The target was major sperm protein from Caenorhabditis.

Target sequence: MAPPKQPLPFEDAGASTDATMANKPDEPAFKLSLNANKVEFPFAPIGRPTYVSLRLHNPTSNRITFKVRCTSADIFRVQPPVAFVNPNGLMTITIWNANTDQKQKMEKRHYFAFYHKTAVPSARLAPPLWKNGLKDAEGVRRIPVSFLPDPSGAKSSTTSQPAAPSAAAAPAPAPGAPAP

Starting binder: MLKVMTLEEFKERYKDADIEFSPAKNKGGELLFIDAIKDDRIYQFVFLKKDGLLYPIHEKSQPVNND

Predicted structure:
């Protein structure tokens, strides 16, 4: 007998409960699964980046491409921001707070928007598929950002379960790198 | 984890990959976020760029395909 198929480890977290994240009337419903409906960045001093790792599951029978947009490109980075996901495939998306010294921008509302569409079979690279903007997206979801306070007085409950997002401050750099 | 290197050394190591660079400046220097796509894998790096050198902060790779 072949070994049992491994089920995917997470259920879709669903749309955000924040009504300001709702799709516009002309935006199609998100058809992939994300293991989070918010991005909660842990605390870190200015100059020390933090991240949240998310899982994206493609439950469709089509190869898809996705693109992640954010409210502030001078604060946030996404890895990968654009990629393919095969049918029934998984992708880890690492969302970074580069934690620049722009405190005032961190006090405004932020979100990440996830767009997806079916990739043409001949495409070898994902970024060119998004050259003409986002109008042909087949699904959209927005999830809000929060910045967690200094954990010195409270114990953060960061889980390492595959189905749940994980978050951390960047590890100490190799010898010779400055501390943030 | 990669060793400290110059940007030119990094580019030579990944010369046959599709590379995207995304810098982010702060008071501690310049963070350099790199995605490199090679052979159906995505390699993801974060370096601190300082004095012409790249200091590794984070590295991850994953396949584009999933079973």
């Amino acid at each position: 007998m072949a070994p049992p198929k491994q089920p995917l480890p997470f259920e879709d977290a669903g749309a955000s409960t924040d009504a300001t994240m709702a799709n516009k009337p002309d935006e199609p419903a998100f058809k992939l699964s994300l293991n989070a409906n918010k991005v909660e960045f842990p605390f870190a001093p200015i100059g020390r980046p933090t991240y949240v790792s998310l899982r994206l599951h493609n439950p469709t029978s089509n190869r898809i491409t996705f693109k992640v947009r954010c409210t502030s490109a001078d604060i946030f980075r996404v890895q990968p921001p654009v990629a393919f996901v095969n049918p029934n495939g998984l992708m880890t998306i690492t969302i970074w707070n580069a934690n620049t010294d722009q405190k005032q921008k961190m006090e405004k509302r932020h979100y990440f928007a996830f767009y997806h569409k079916t990739a043409v079979p001949s495409a070898r690279l994902a970024p060119p598929l998004w050259k003409n903007g986002l109008k042909d997206a087949e699904g959209v979801r927005r999830i809000p950002v929060s910045f967690l306070p200094d954990p010195s007085g409270a114990k953060s409950s960061t889980t390492s379960q595959p189905a749940a997002p994980s978050a951390a401050a960047a590890p100490a750099p190799a010898p010779g790198a400055p501390a943030p | 984890m990669l060793k400290v290197m110059t940007l030119e050394e990094f580019k030579e190591r990944y010369k046959d990959a599709d590379i995207e660079f995304s810098p982010a400046k702060n008071k501690g220097g310049e963070l350099l976020f790199i995605d490199a796509i090679k052979d159906d894998r995505i390699y993801q790096f974060v370096f601190l760029k300082k004095d012409g050198l790249l200091y590794p902060i984070h590295e991850k790779s994953q396949p584009v395909n999933n079973d």

Nothing was measured in a lab: the structures were predicted, and each effect was judged from the computed interface.

## Lys27 and Phe45

By the model's reckoning, changing binder lysine 27 to arginine and phenylalanine 45 to glutamine gave a weaker binder than the starting baseline. In its loop, Arg27 gained packing against target Ile46 and a salt bridge to Asp101. Gln45 kept the third strand's backbone hydrogen bond to target Gln79, but binder Ser22 and Asp35 lost their hydrogen bonds. Neither substitution could be blamed alone.

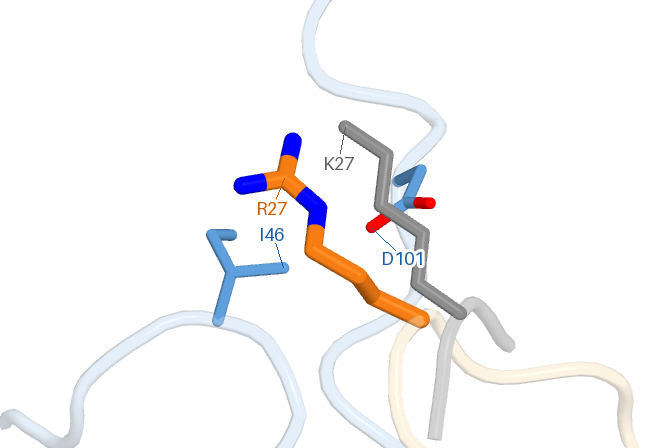
Lysine 27 to arginine, old side chain gray and new orange, with target Ile46 and Asp101 in blue. Throughout, dashed lines are the polar contacts of just the one model drawn; the text goes by what most predictions agree on, which may be fewer bonds.

## Asp35

What aspartate 35 to lysine did, basically, was reduce predicted binding sharply. On the binder's second strand, Asp35 had hydrogen-bonded to target Gln79. Lysine found no lasting partner, and its neighbour Ile34 lost a backbone bond to Gln79, suggesting that a long, positive side chain disturbed the local fit.

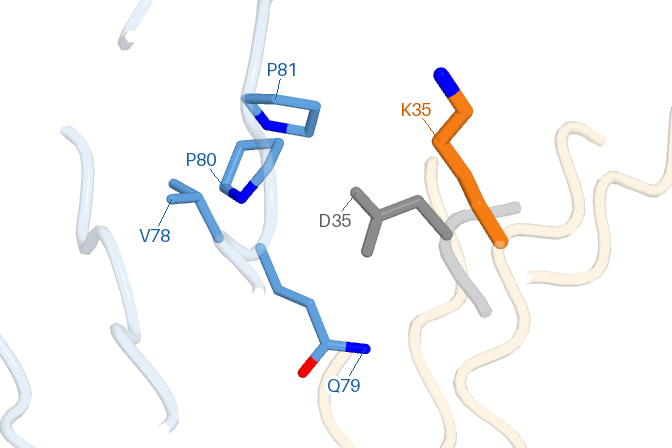
Aspartate 35 to lysine, with target Val78, Gln79, Pro80 and Pro81.

## Ala24

With alanine 24 to leucine, what we saw was tighter predicted binding. The first-strand alanine had only grazed target Arg77 and Ala98, whereas leucine lay against both and reached Asp74, probably filling spare space. This variant became the baseline.

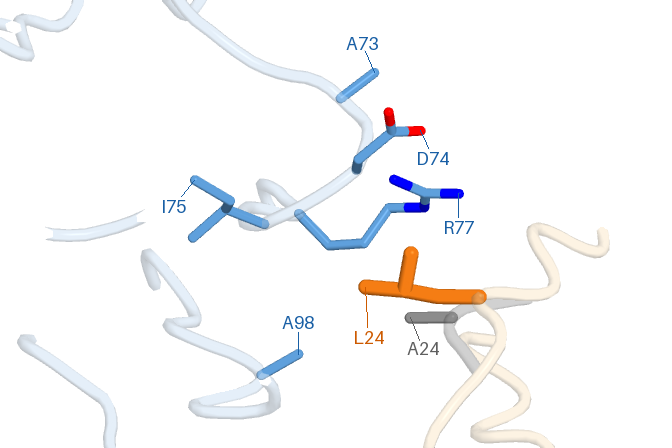
Alanine 24 to leucine, with target Asp74, Arg77 and Ala98.

## Ile34 and Gln62

Changing isoleucine 34 to methionine and glutamine 62 to lysine was predicted to compromise binding severely. Position 34 lost its backbone bond to target Gln79, and position 62, on the fourth strand, lost its bond to the backbone of target Thr92. Either substitution could have been responsible.

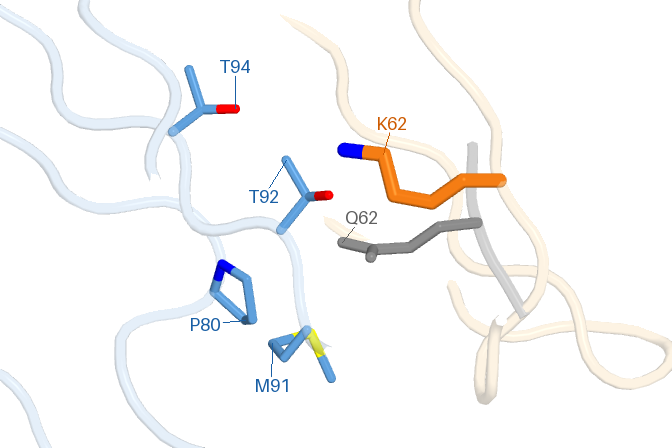
Glutamine 62 to lysine, with target Met91 and Thr92.

## Leu24 and Leu31

What leucine 24 to tryptophan with leucine 31 to isoleucine did to modelled binding was reduce it greatly. Trp24 spread over more of the target and hydrogen-bonded to its Asp74 backbone, while second-strand Ile31 kept target Pro49 but lost Ala98. The contacts did not explain so large a drop.

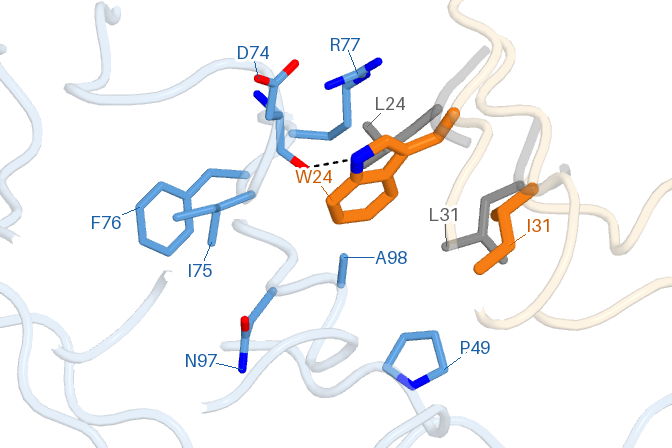
Leucine 24 to tryptophan and leucine 31 to isoleucine, with target Pro49, Asp74, Arg77 and Ala98.

## Leu31 and Ile34

For leucine 31 to isoleucine with isoleucine 34 to glutamate, predicted binding deteriorated badly. Ile31 again missed target Ala98. Glu34 kept the backbone bond to target Gln79, but binder Asp35 lost its bond there, and His58 left target Tyr51. The recurring isoleucine was a suspect, though so was placing a charge at a hydrophobic position.

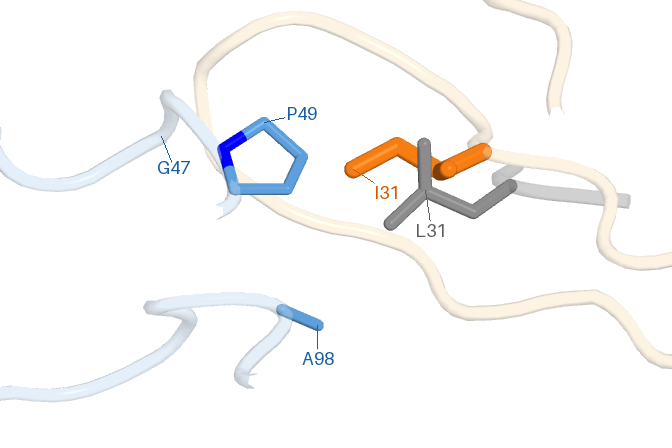
Leucine 31 to isoleucine, with target Gly47, Pro49 and Ala98.

## Phe33 and Ile57

As the model saw it, phenylalanine 33 to serine with isoleucine 57 to valine made a far weaker binder. Second-strand Phe33 had covered target Arg77, Gln79 and Trp96, and fourth-strand Ile57 had met target Ala170. The variant could not be placed reliably. Losing the aromatic ring seemed the likelier cause, but was not tested alone.

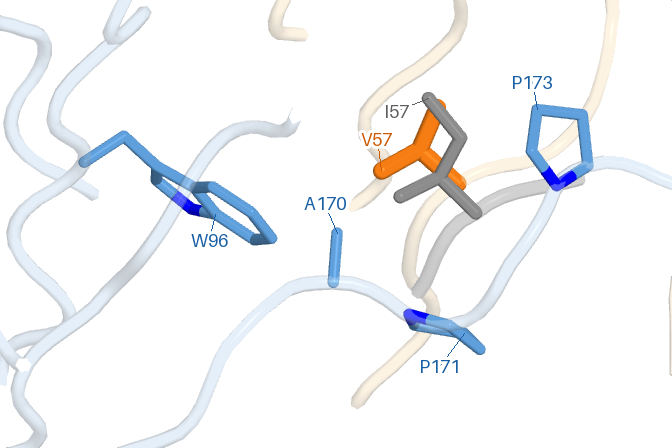
Isoleucine 57 to valine, with target Trp96, Ala170, Pro171 and Pro173.

## Val46

In essence, valine 46 to serine reduced computed binding. Both side chains reached target Trp96 from the third strand, so the difference was probably chemical: a small hydroxyl group suits an indole surface less well than valine's methyl groups do.

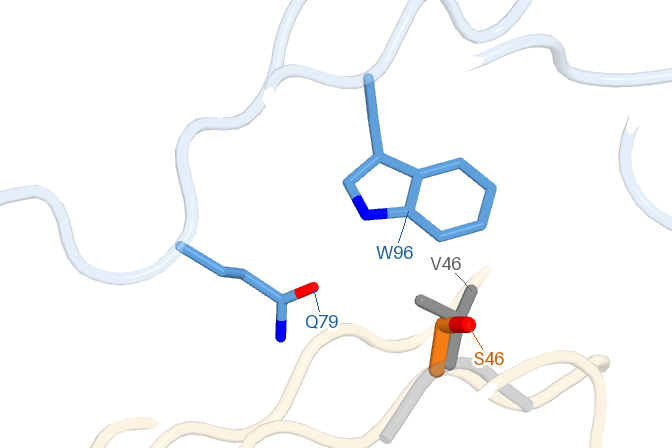
Valine 46 to serine, with target Gln79 and Trp96.

## Asp35 and Asn65

When aspartate 35 went to threonine and asparagine 65 to histidine, we saw steady predicted binding. Thr35 traded the hydrogen bond to target Gln79 for contact with Pro80, while His65, in the binder's tail, still bonded to target Asn86. The aspartate's bond thus looked dispensable. Neither substitution was kept.

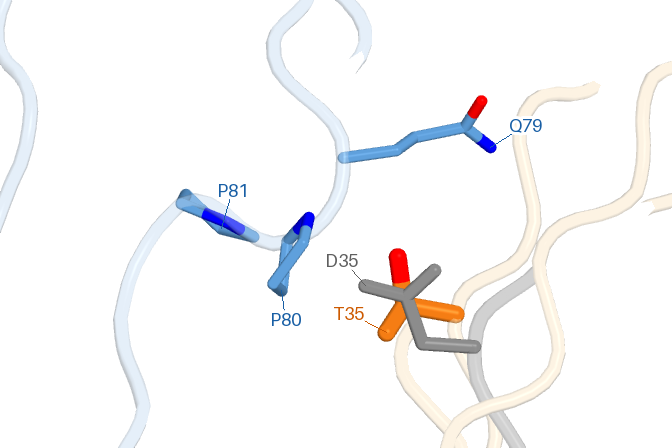
Aspartate 35 to threonine, with target Gln79, Pro80 and Pro81.

## Phe45

With phenylalanine 45 changed to asparagine, binding was expected to suffer. The backbone bond to target Gln79 survived, but binder Asp35 and Asn66 lost bonds to target Gln79 and Leu90, respectively. Both variants with a polar amide here had now fared worse, so the ring perhaps supported the binder's own fold.

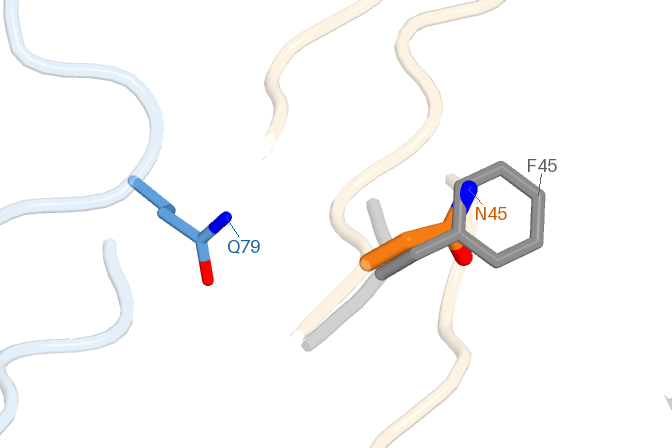
Phenylalanine 45 to asparagine, with target Gln79.

## Phe33 and Asp35

The effect of phenylalanine 33 to aspartate with aspartate 35 to tyrosine was to cut modelled binding drastically. The original pair had engaged target Arg77, Gln79 and Trp96, and without them no trustworthy arrangement emerged. This fitted a need for the ring at 33, although the bulky tyrosine may also have mattered.

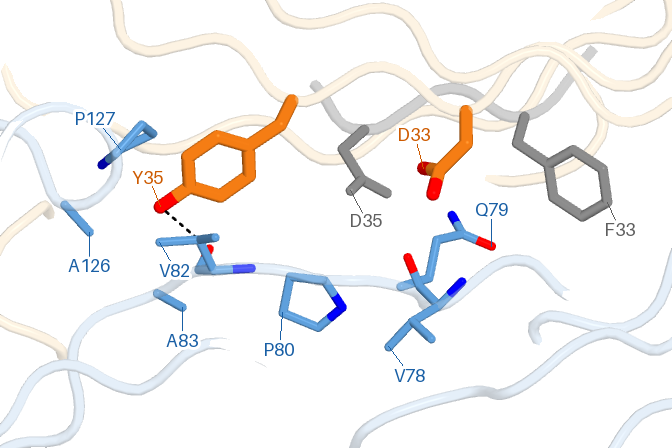
Phenylalanine 33 to aspartate and aspartate 35 to tyrosine, with target Val78, Gln79 and Pro80.

## Gln44 and Asp67

For glutamine 44 to aspartate with aspartate 67 to asparagine, predicted binding improved. Third-strand Asp44 gave up a hydrogen bond to the target's Gln79 backbone, and binder Lys60 gained bonds there and to target Thr92 and Thr94. Terminal Asn67 settled against target Asn86. The shorter, acidic residue may have helped position the lysine, but the two effects could not be separated. Both substitutions entered the baseline.

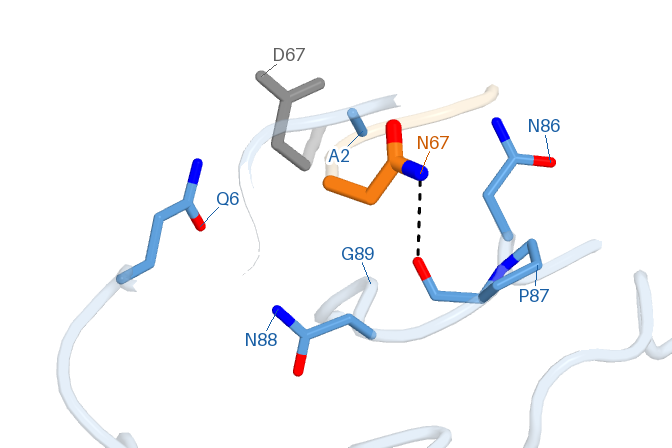
Aspartate 67 to asparagine, with target Asn86, Pro87 and Asn88.

## Asp18 and Asn66

By the model's estimate, aspartate 18 to tyrosine with asparagine 66 to glycine gave a stronger binder. First-strand Asp18 had hardly reached target Leu125, whereas tyrosine rested on Leu125 and Pro127, a nonpolar patch plausibly better suited to a ring. Gly66 lost a backbone bond to target Leu90, while binder Asn65 gained a bond to target Arg63. Either substitution may have helped, and both were carried forward.

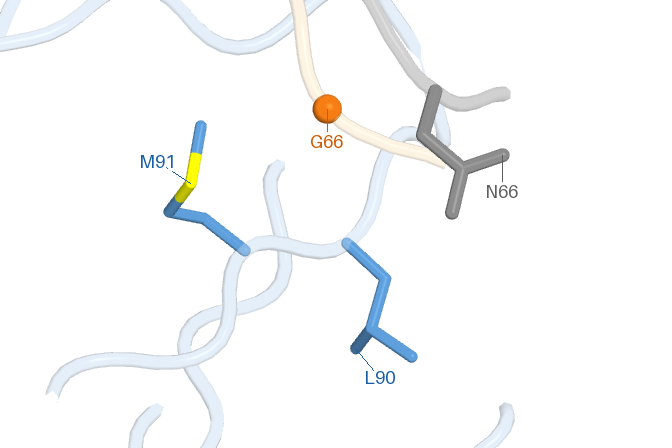
Asparagine 66 to glycine, with target Leu90 and Met91.

## His58 and Lys60

What histidine 58 to phenylalanine with lysine 60 to serine did was leave predicted binding much as it was. On the fourth strand, the new ring met target Tyr51 and Trp96 as histidine had. Ser60 lost all the lysine's hydrogen bonds, so either they mattered little or Phe58 compensated. The baseline stood.

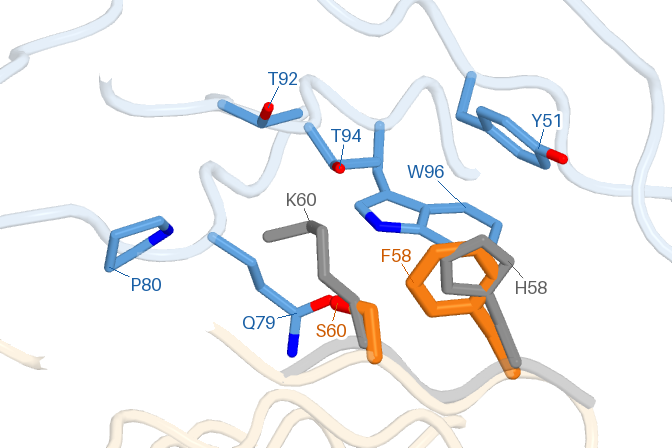
Histidine 58 to phenylalanine and lysine 60 to serine, with target Tyr51, Thr92, Thr94 and Trp96.

## Asp44 and Leu48

With aspartate 44 to asparagine and leucine 48 to tryptophan, we saw computed binding hold level. Third-strand Trp48 kept target Pro173 and added Pro49. Asn44 stayed against target Gln79, but binder Lys60 lost its hydrogen bonds, perhaps for want of a nearby negative charge. Gains and losses may have cancelled, and the pair was not retained.

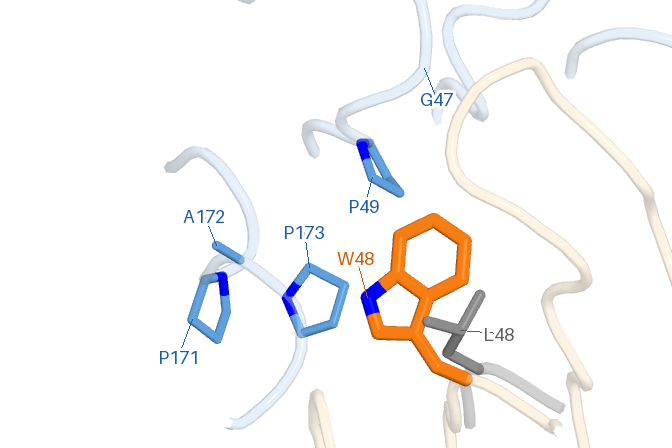
Leucine 48 to tryptophan, with target Pro49 and Pro173.

## Phe33 and Ile34

Changing phenylalanine 33 to leucine and isoleucine 34 to lysine was expected to impair binding greatly. The old residues had supplied packing against target Arg77 and Trp96 and a backbone bond to Gln79, and the model could not position the variant with any certainty. Leucine may have been a poor substitute for a flat ring, but every variant replacing Ile34 had also fared badly.

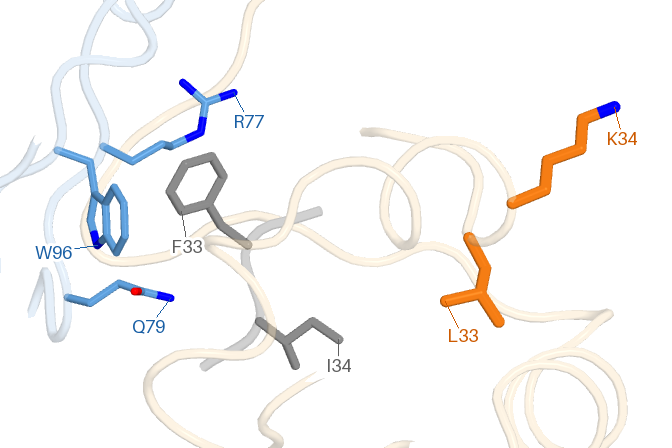
Phenylalanine 33 to leucine and isoleucine 34 to lysine, laid onto the baseline's pose, with target Arg77, Gln79 and Trp96.

## Gln62

What glutamine 62 to serine did to predicted binding was essentially nothing. The shorter side chain lost the bond to target Thr92 and only brushed Met91. That lost bond alone was therefore unlikely to explain the earlier drop with Met34 and Lys62 in the binder. The baseline kept glutamine.

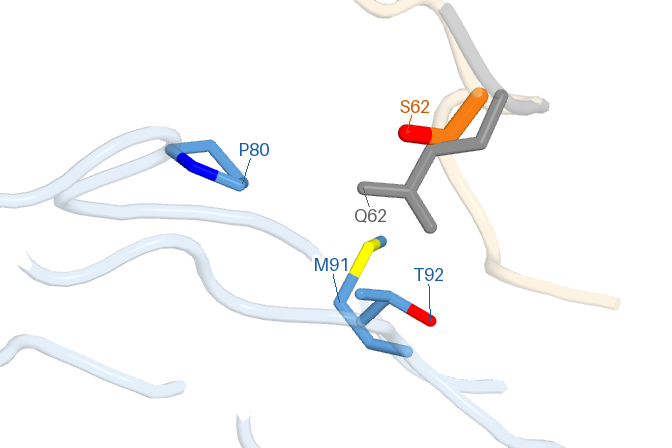
Glutamine 62 to serine, with target Pro80, Met91 and Thr92.

## The best design and its lessons

The best design combined aspartate 18 to tyrosine, alanine 24 to leucine, glutamine 44 to aspartate, asparagine 66 to glycine and aspartate 67 to asparagine. It was predicted to bind far better than the start, with a confidently modelled interface.

Final binder: MLKVMTLEEFKERYKDAYIEFSPLKNKGGELLFIDAIKDDRIYDFVFLKKDGLLYPIHEKSQPVNGN

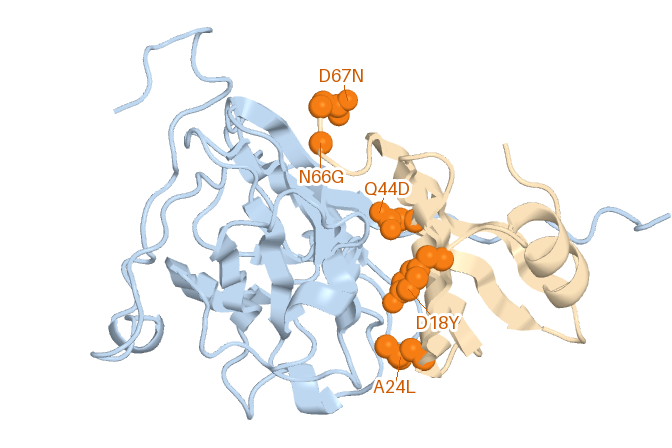
The final complex, target pale blue and binder pale orange, with side chains that differ from the start as orange spheres.

The predictions favored hydrophobic cover around target Arg77, Trp96 and Ala98, alongside backbone bonds from binder positions 34 and 45 to target Gln79. Single substitutions supported the binder's mid-sized Leu24, aromatic Phe45 and nonpolar Val46. Paired substitutions argued, less directly, for keeping Leu31, Phe33 and Ile34, and for adding Tyr18 with Gly66 and Asp44 with Asn67. Either ring tried served at 58, and side-chain hydrogen bonds from 35, 60 and 62 appeared negotiable.

The predictions disfavored lysine at binder position 35, polar replacements at 45 and 46, and every variant that altered 31, 33 or 34, including the one with tryptophan at 24. Extra contacts alone were a poor guide, and the model seemed to prefer nonpolar side chains of fitting size and shape.